A glutamate on a helix of the target, a bacterial monooxygenase, stood out at the binding site, offering a charged hydrogen-bond partner beside a patch of leucines and valines. None of the nanobodies described here was made or assayed, so all structures and binding outcomes are predictions.

Target sequence: MHVQVVNFNLEGISRAEYETVCNELAEAFAALPGLVSKHWLADEKNNTYGGVYIWKTREAYDAFVNSELFAGVGANPALANLSSKDFDVLEAPSRVTRGWC

Starting nanobody, numbered sequentially rather than by an antibody scheme: QVQLVESGGGLVQPGGSLRLSCAASGFHFILWAMNWVRQPPGKGLEWVSGIDSLAGTKTYADSVEGRFTIIRDNDKKMVYLQMTSLKTEDTAVYYCAKDTGGRPSERNLDPRLESEGQGTQVTVSS

The predicted pose of the binder on its target:
């Protein structure tokens, strides 16, 4: 199990325009091999958006960050200051809180 | 696999109009800038126009600015080139191309641009 947190700022597009993009891409993300779940994030007040990705394996995460899909997100100037952090998951405590799949 | 299918070319007289279409598939269209390039008879490829993916900013070669309009439809995954006031110098095969980023690469035709279609012939002649 591997967790990825992506954040960025919108530049030149609104929250509503961003949500339209997200809705178009949602099925492409749902079809990613080894993606357990993704939360699509919005903080309009601070202009901070992104996603929390739960990956079944490190290998699934690695494949995604090298994909055309992630390259398209990372190269897009409307999604500015993109950061991506990844984490191993501490199994025992995560199981207690139902955060292990 | 990236697939691009151009259409809408034809024979027109100088001063005429045409609209070219490009149907795109095999990639996440909304994330990538798109370009029109052309190949005049006996010449190499020359960049015509480009459009950003999200912001939708349009750019044009000097030779076509004011006469051509690039349009994208993200829902239909289509790119168009509306051409007006056509000149004999506009005679070429026209190709659409996926860019390698979210903003068109107007000055360098990236050798990795995927121009997978056969193009569409535009002939401007009396």
């Amino acid at each position: 199990m591997h967790v990825q947190v992506v954040n960025f700022n919108l530049e030149g597009i609104s929250r509503a325009e961003y949500e339209t993009v997200c809705n178009e891409l949602a099925e492409a993300f749902a079809a990613l091999p080894g993606l357990v779940s993704k939360h699509w994030l919005a903080d309009e007040k601070n202009n901070t958006y992104g996603g929390v990705y739960i990956w079944k394996t490190r290998e699934a995460y690695d494949a995604f960050v090298n994909s055309e899909l992630f390259a398209g997100v990372g190269a897009n100037p409307a999604l500015a200051n993109l950061s991506s952090k990844d984490f191993d998951v501490l199994e025992a405590p995560s199981r207690v809180t139902r955060g292990w799949c | 696999q990236v697939q691009l299918v151009e259409s809408g070319g034809g024979l027109v007289q100088p001063g005429g109009s045409l609209r070219l279409s490009c149907a795109a598939s095999g990639f996440h269209f909304i994330l990538w800038a798109m370009n029109w390039v052309r190949q005049p008879p006996g010449k190499g490829l020359e960049w015509v126009s480009g459009i950003d993916s999200l912001a939708g900013t349009k750019t044009y070669a000097d030779s076509v600015e004011g006469r051509f309009t690039i349009i994208r439809d993200n829902d239909k995954k289509m790119v168009y080139l509306q051409m007006t006031s056509l000149k004999t110098e506009d005679t070429a095969v026209y190709y659409c191309a996926k860019d390698t980023g979210g903003r068109p690469s107007e000055r360098n035709l990236d050798p990795r641009l995927e121009s997978e279609g056969q193009g569409t012939q535009v002939t401007v002649s009396s």

That glutamate, E68, was hydrogen-bonded to binder H28 and W32. Binder I30, L31 and L54 covered the greasy patch, while S53 and R103 reached target N76 and P77, respectively. Each mutant was compared with its parent, the best design up to that point.

## Positions 31 and 101

With L to F at position 31 and G to A at position 101, the mutant ranked far lower than the parent. Binder L31 had nestled against target L25, G72 and V73, with a backbone hydrogen bond to N76, whereas binder G101 only grazed target A75. The mutant could not be placed reliably. The ring may have fitted poorly, but neither edit was isolated.

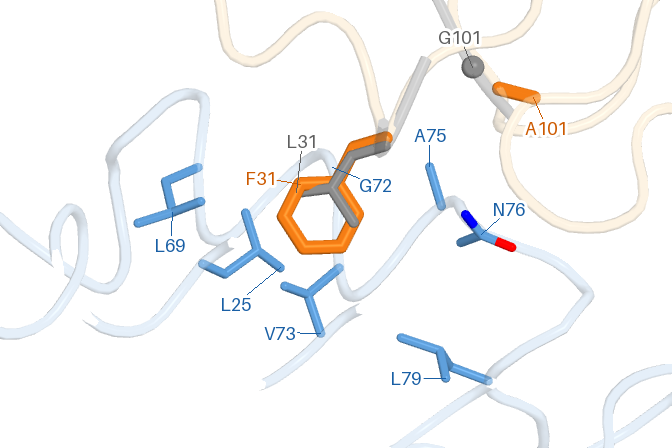
L to F at position 31 and G to A at position 101, with old side chains gray, new ones orange, and target residues, including L25, G72 and V73, blue. Only one of the repeated predictions is pictured each time, with dashes for its possible hydrogen bonds; only those that persist from model to model count as bonds in the text.

## Positions 30, 32 and 102

I to N at position 30, W to Y at position 32 and G to V at position 102 made binding much less likely, by the model. Binder I30 had rested on target V21, E24 and L25, and binder W32 on target E68, A71 and G72. Both edits reduced nonpolar surface, which may explain why no dependable pose emerged, although the added valine could have contributed.

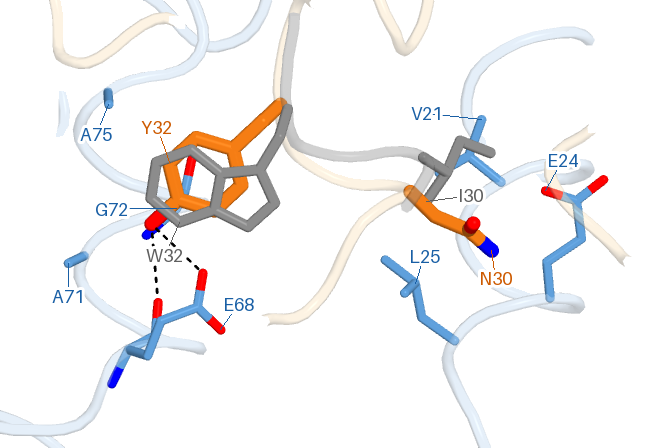
W to Y at position 32 and I to N at position 30, with target V21, L25, E68 and A71.

## Positions 28 and 101

H to K at position 28 with G to F at position 101 was greatly inferior by the score. Binder H28 had lain against target L25, E68 and L69 while hydrogen-bonding to E68. Lysine offered a complementary charge but perhaps could not replace the ring's packing. The pose was uncertain, and the phenylalanine's share unknown.

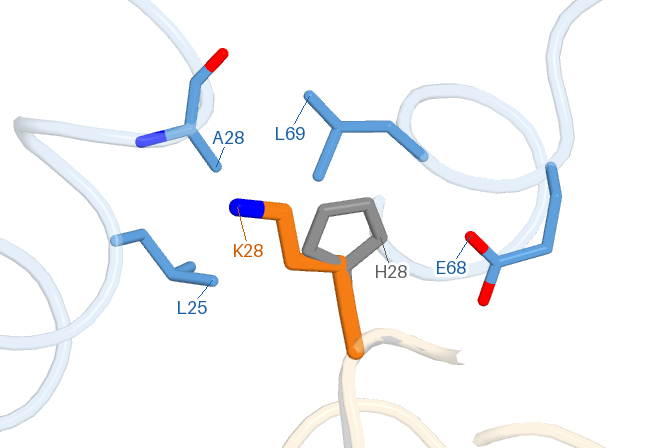
H to K at position 28, laid onto the parent's pose beside target L25, E68 and L69.

## Position 31

On its own, L to Y at position 31 ranked far lower. No trustworthy pose remained, suggesting that the space among target L25, G72 and V73 suited leucine better than a large aromatic ring, consistent with the earlier phenylalanine mutant.

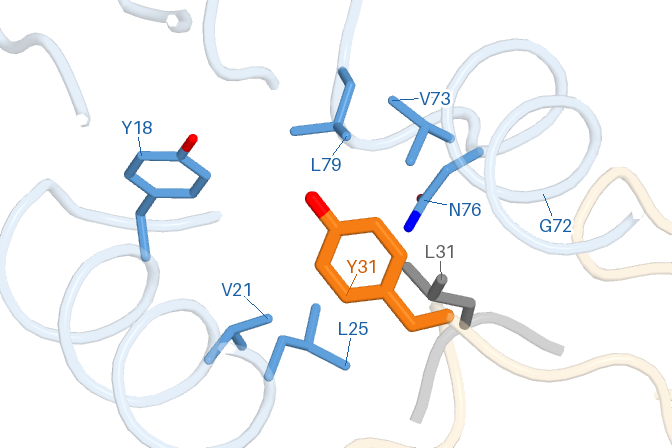
L to Y at position 31, with target Y18, L25, G72 and V73.

## Positions 27 and 103

F to L at position 27 and R to Q at position 103 gave a mutant that was inferior by the score. Binder F27 had brushed target E68, and binder R103 had leaned on target P77. Smaller side chains may have surrendered that contact, but the mutant's placement was too doubtful to tell.

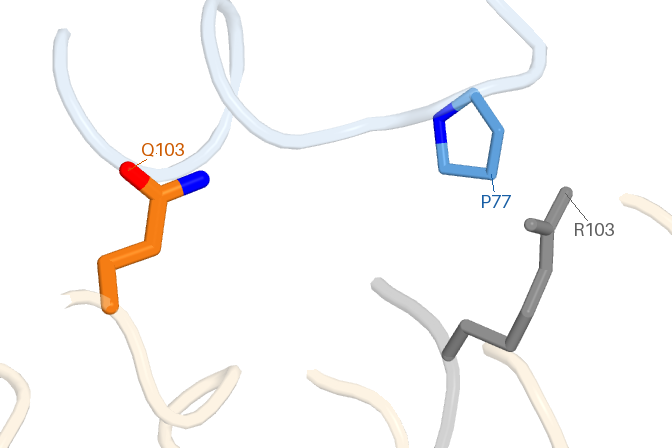
R to Q at position 103, overlaid on the parent's pose near target P77.

## Positions 28, 102 and 103

The mutant with H to V at position 28, G to I at position 102 and R to K at position 103 was less likely to bind, by the model. Valine could not reproduce the histidine's side-chain hydrogen bond to target E68, and the other edits altered residues facing target P77. Without a reliable pose, the cause stayed open.

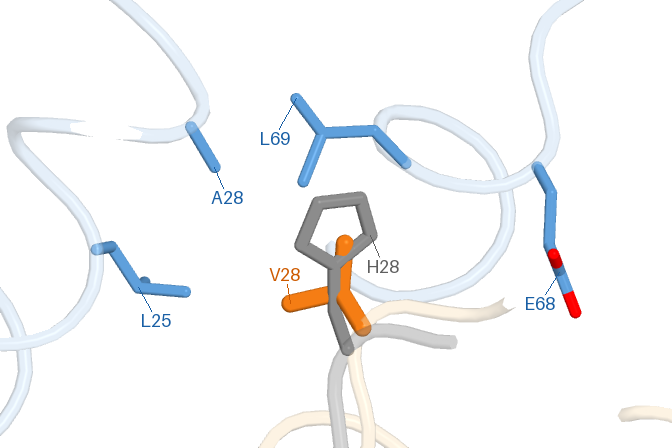
H to V at position 28, with target L25, A28, E68 and L69.

## Positions 106, 108 and 114

E to P at position 106, N to V at position 108 and E to Y at position 114 left the ranking about level. None of these binder positions touched the target consistently, before or after, and the parent was retained.

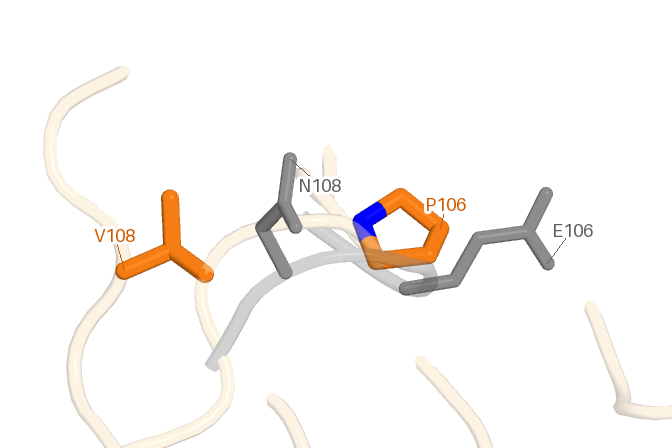
E to P at position 106 and N to V at position 108, with no target residue near enough to draw.

## Positions 27, 30 and 102

F to T at position 27, I to P at position 30 and G to Y at position 102 together ranked far lower. Proline may have distorted the binder loop that met target V21 and L25, while tyrosine added bulk where glycine had skimmed target A75, N76 and P77. No convincing pose was available to distinguish these effects.

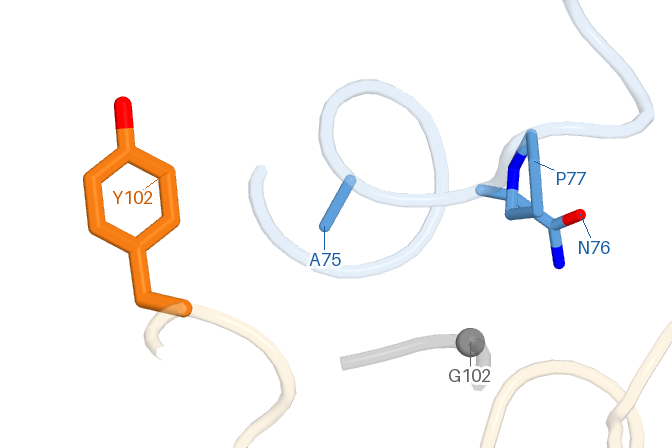
G to Y at position 102, laid onto the parent's pose by target A75, N76 and P77.

## Position 53

S to G at position 53 was superior by the score, and this mutant became the parent. The serine's hydrogen bond to target N76 gave way to a glancing contact, so the contacts did not explain the gain. Glycine may have let the binder loop settle more comfortably.

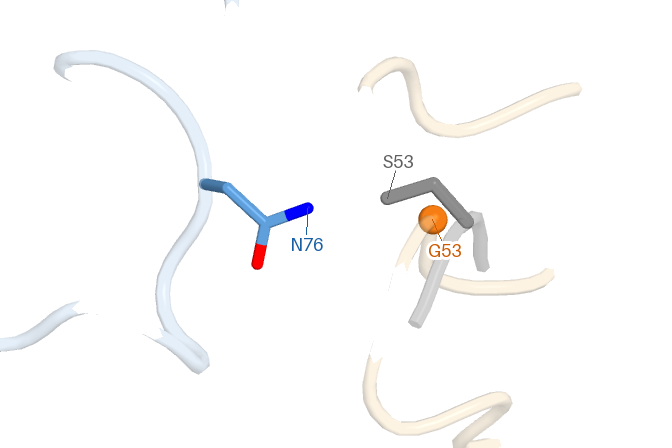
S to G at position 53, beside target N76.

## Positions 52 and 110

With D to T at position 52 and D to Q at position 110, the modelled interface improved, and both edits were carried forward. Binder T52 sat against target P77, where aspartate had made no lasting contact. Threonine's methyl group plausibly suited the nonpolar proline ring. Position 110 stayed clear of the target, though its contribution could not be excluded.

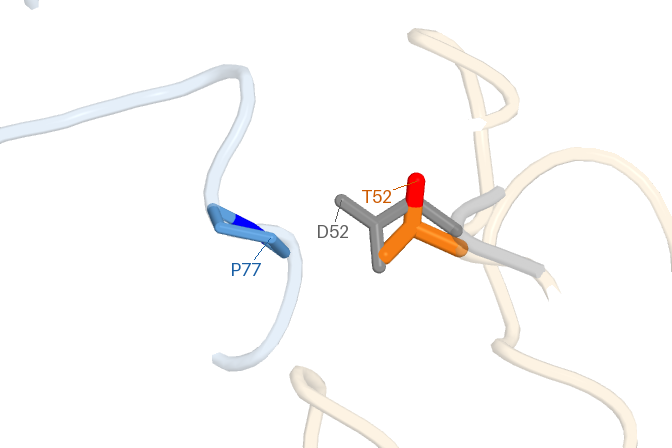
D to T at position 52, beside target P77.

## Position 101

G to E at position 101 ranked about even with the parent and was not adopted. The glycine's faint contact with target A75 disappeared and the glutamate found no regular partner, suggesting that this contact mattered little.

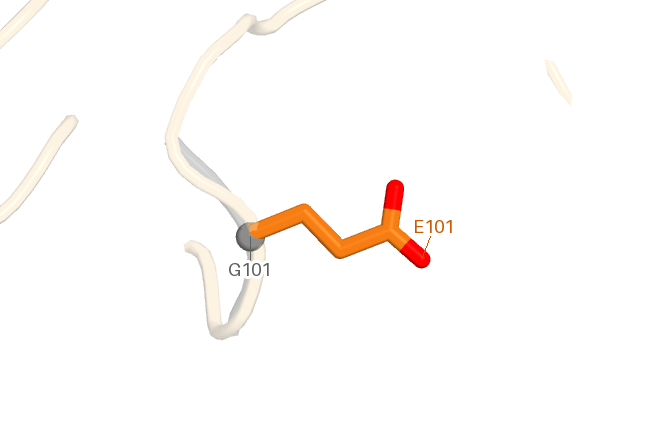
G to E at position 101, with no target residue within drawing range.

## Positions 27 and 31

After F to L at position 27 and L to T at position 31, the nanobody was much less likely to bind, by the model. In this parent, binder F27 pressed against target E68, and binder L31 still met target L25, G72 and V73. Threonine was perhaps too short and polar for that patch, but the pose was unresolved and either edit could have been responsible.

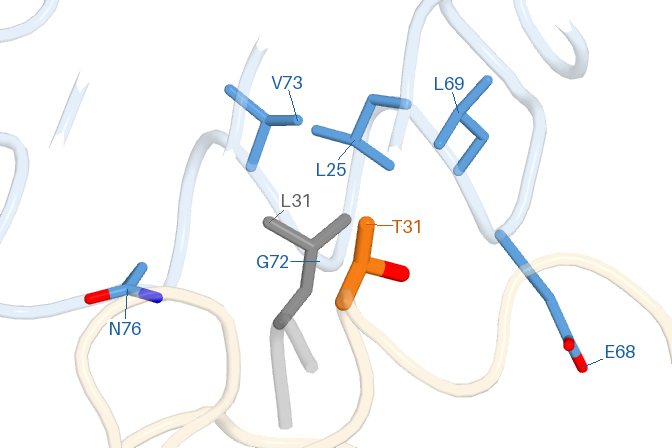
L to T at position 31, with target L25, G72, V73 and N76.

## Positions 30 and 53

I to H at position 30 with G to Q at position 53 proved far inferior by the score. Binder I30 had covered target V21 and L25, and the backbone of binder G53 was by now hydrogen-bonded to target N76. A polar ring on the greasy patch or crowding near N76 might explain the lack of a credible pose.

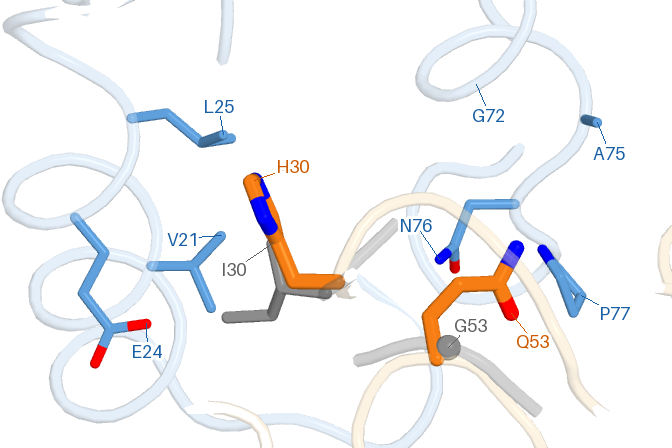
I to H at position 30 and G to Q at position 53, overlaid on the parent's pose with target V21, L25 and N76.

## Positions 53, 101 and 110

With G to S at position 53, G to Q at position 101 and Q to E at position 110, the modelled interface deteriorated sharply. Serine regained its hydrogen bond to target N76 and binder L54 picked up target I13, but binder T52 lost target P77. Contacts at positions 101 and 110 were unchanged. The result fitted a preference for glycine at position 53 without isolating it.

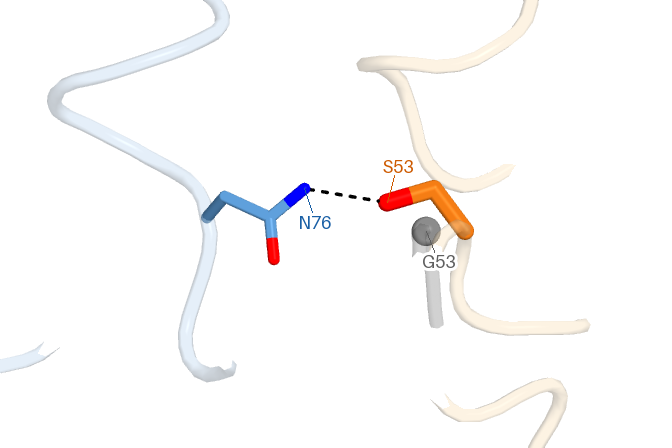
G to S at position 53, beside target N76.

## Position 108

N to V at position 108, this time alone, ranked lower. Neither residue engaged the target steadily, yet binder T52 again lost its contact with target P77, hinting at an indirect effect through loop shape.

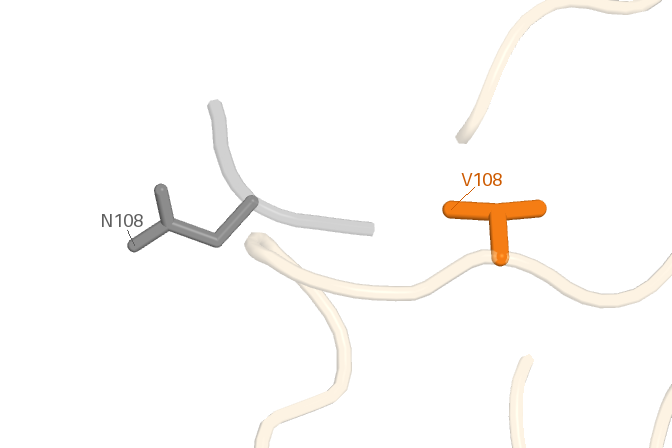
N to V at position 108, with the parent laid onto the new pose and no target residue close enough to show.

## Positions 101, 106 and 111

G to E at position 101, E to P at position 106 and P to S at position 111 ranked higher, and all were kept. None of the new residues made lasting contact with the target, so the contacts left the gain unexplained. Relocating a proline may have reshaped the long binder loop, but no edit could be credited alone.

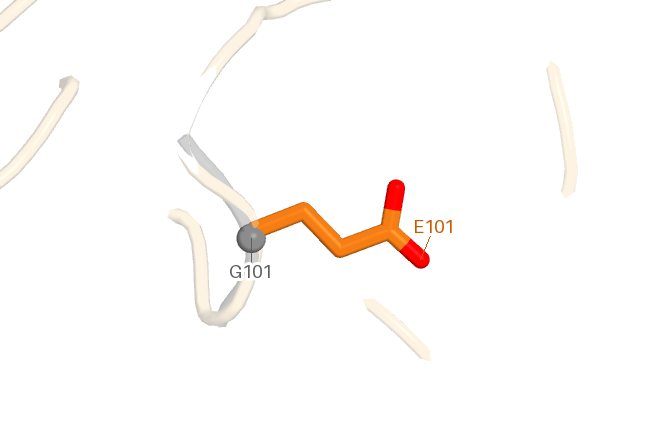
G to E at position 101, with no target residue near enough to appear.

## The resulting design

That last mutant was the best overall and ranked far higher than the start. It carried T52, G53, E101, P106, Q110 and S111.

Final sequence: QVQLVESGGGLVQPGGSLRLSCAASGFHFILWAMNWVRQPPGKGLEWVSGITGLAGTKTYADSVEGRFTIIRDNDKKMVYLQMTSLKTEDTAVYYCAKDTEGRPSPRNLQSRLESEGQGTQVTVSS

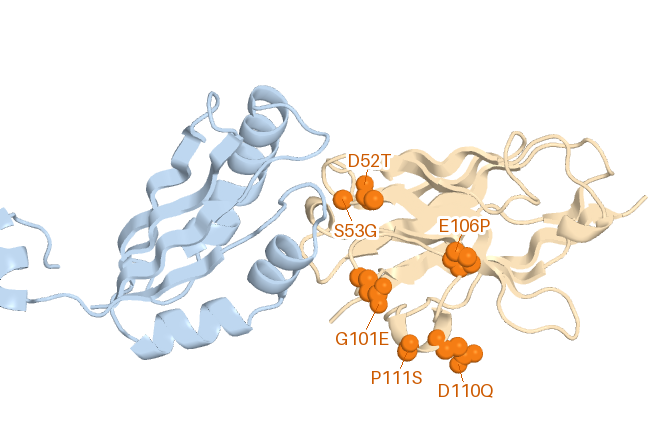
The whole final complex, with the target pale blue, the binder pale orange and side chains that differ from the start as orange spheres.

The final interface was confidently modelled, and the predictions favored leaving its first binding loop intact. Rings at binder F27, H28 and W32 surrounded target E68, with the histidine and tryptophan supplying hydrogen bonds. Branched aliphatic side chains at binder I30, L31 and L54 covered target V21, L25, V73 and L79. Of these positions, only 31 was edited alone, and 54 was never varied.

Along the target loop, the predictions favored glycine at binder position 53, its backbone bonded to target N76, and packing from binder T52 and R103 against target P77. Binder D75 remained near the like-charged target E24, a possible repulsion that went untested. The predictions argued against aromatic rings at binder position 31, serine at 53 and valine introduced alone at 108. More tentatively, they disfavored replacing the rings around target E68 or putting polar side chains at binder positions 30 and 31.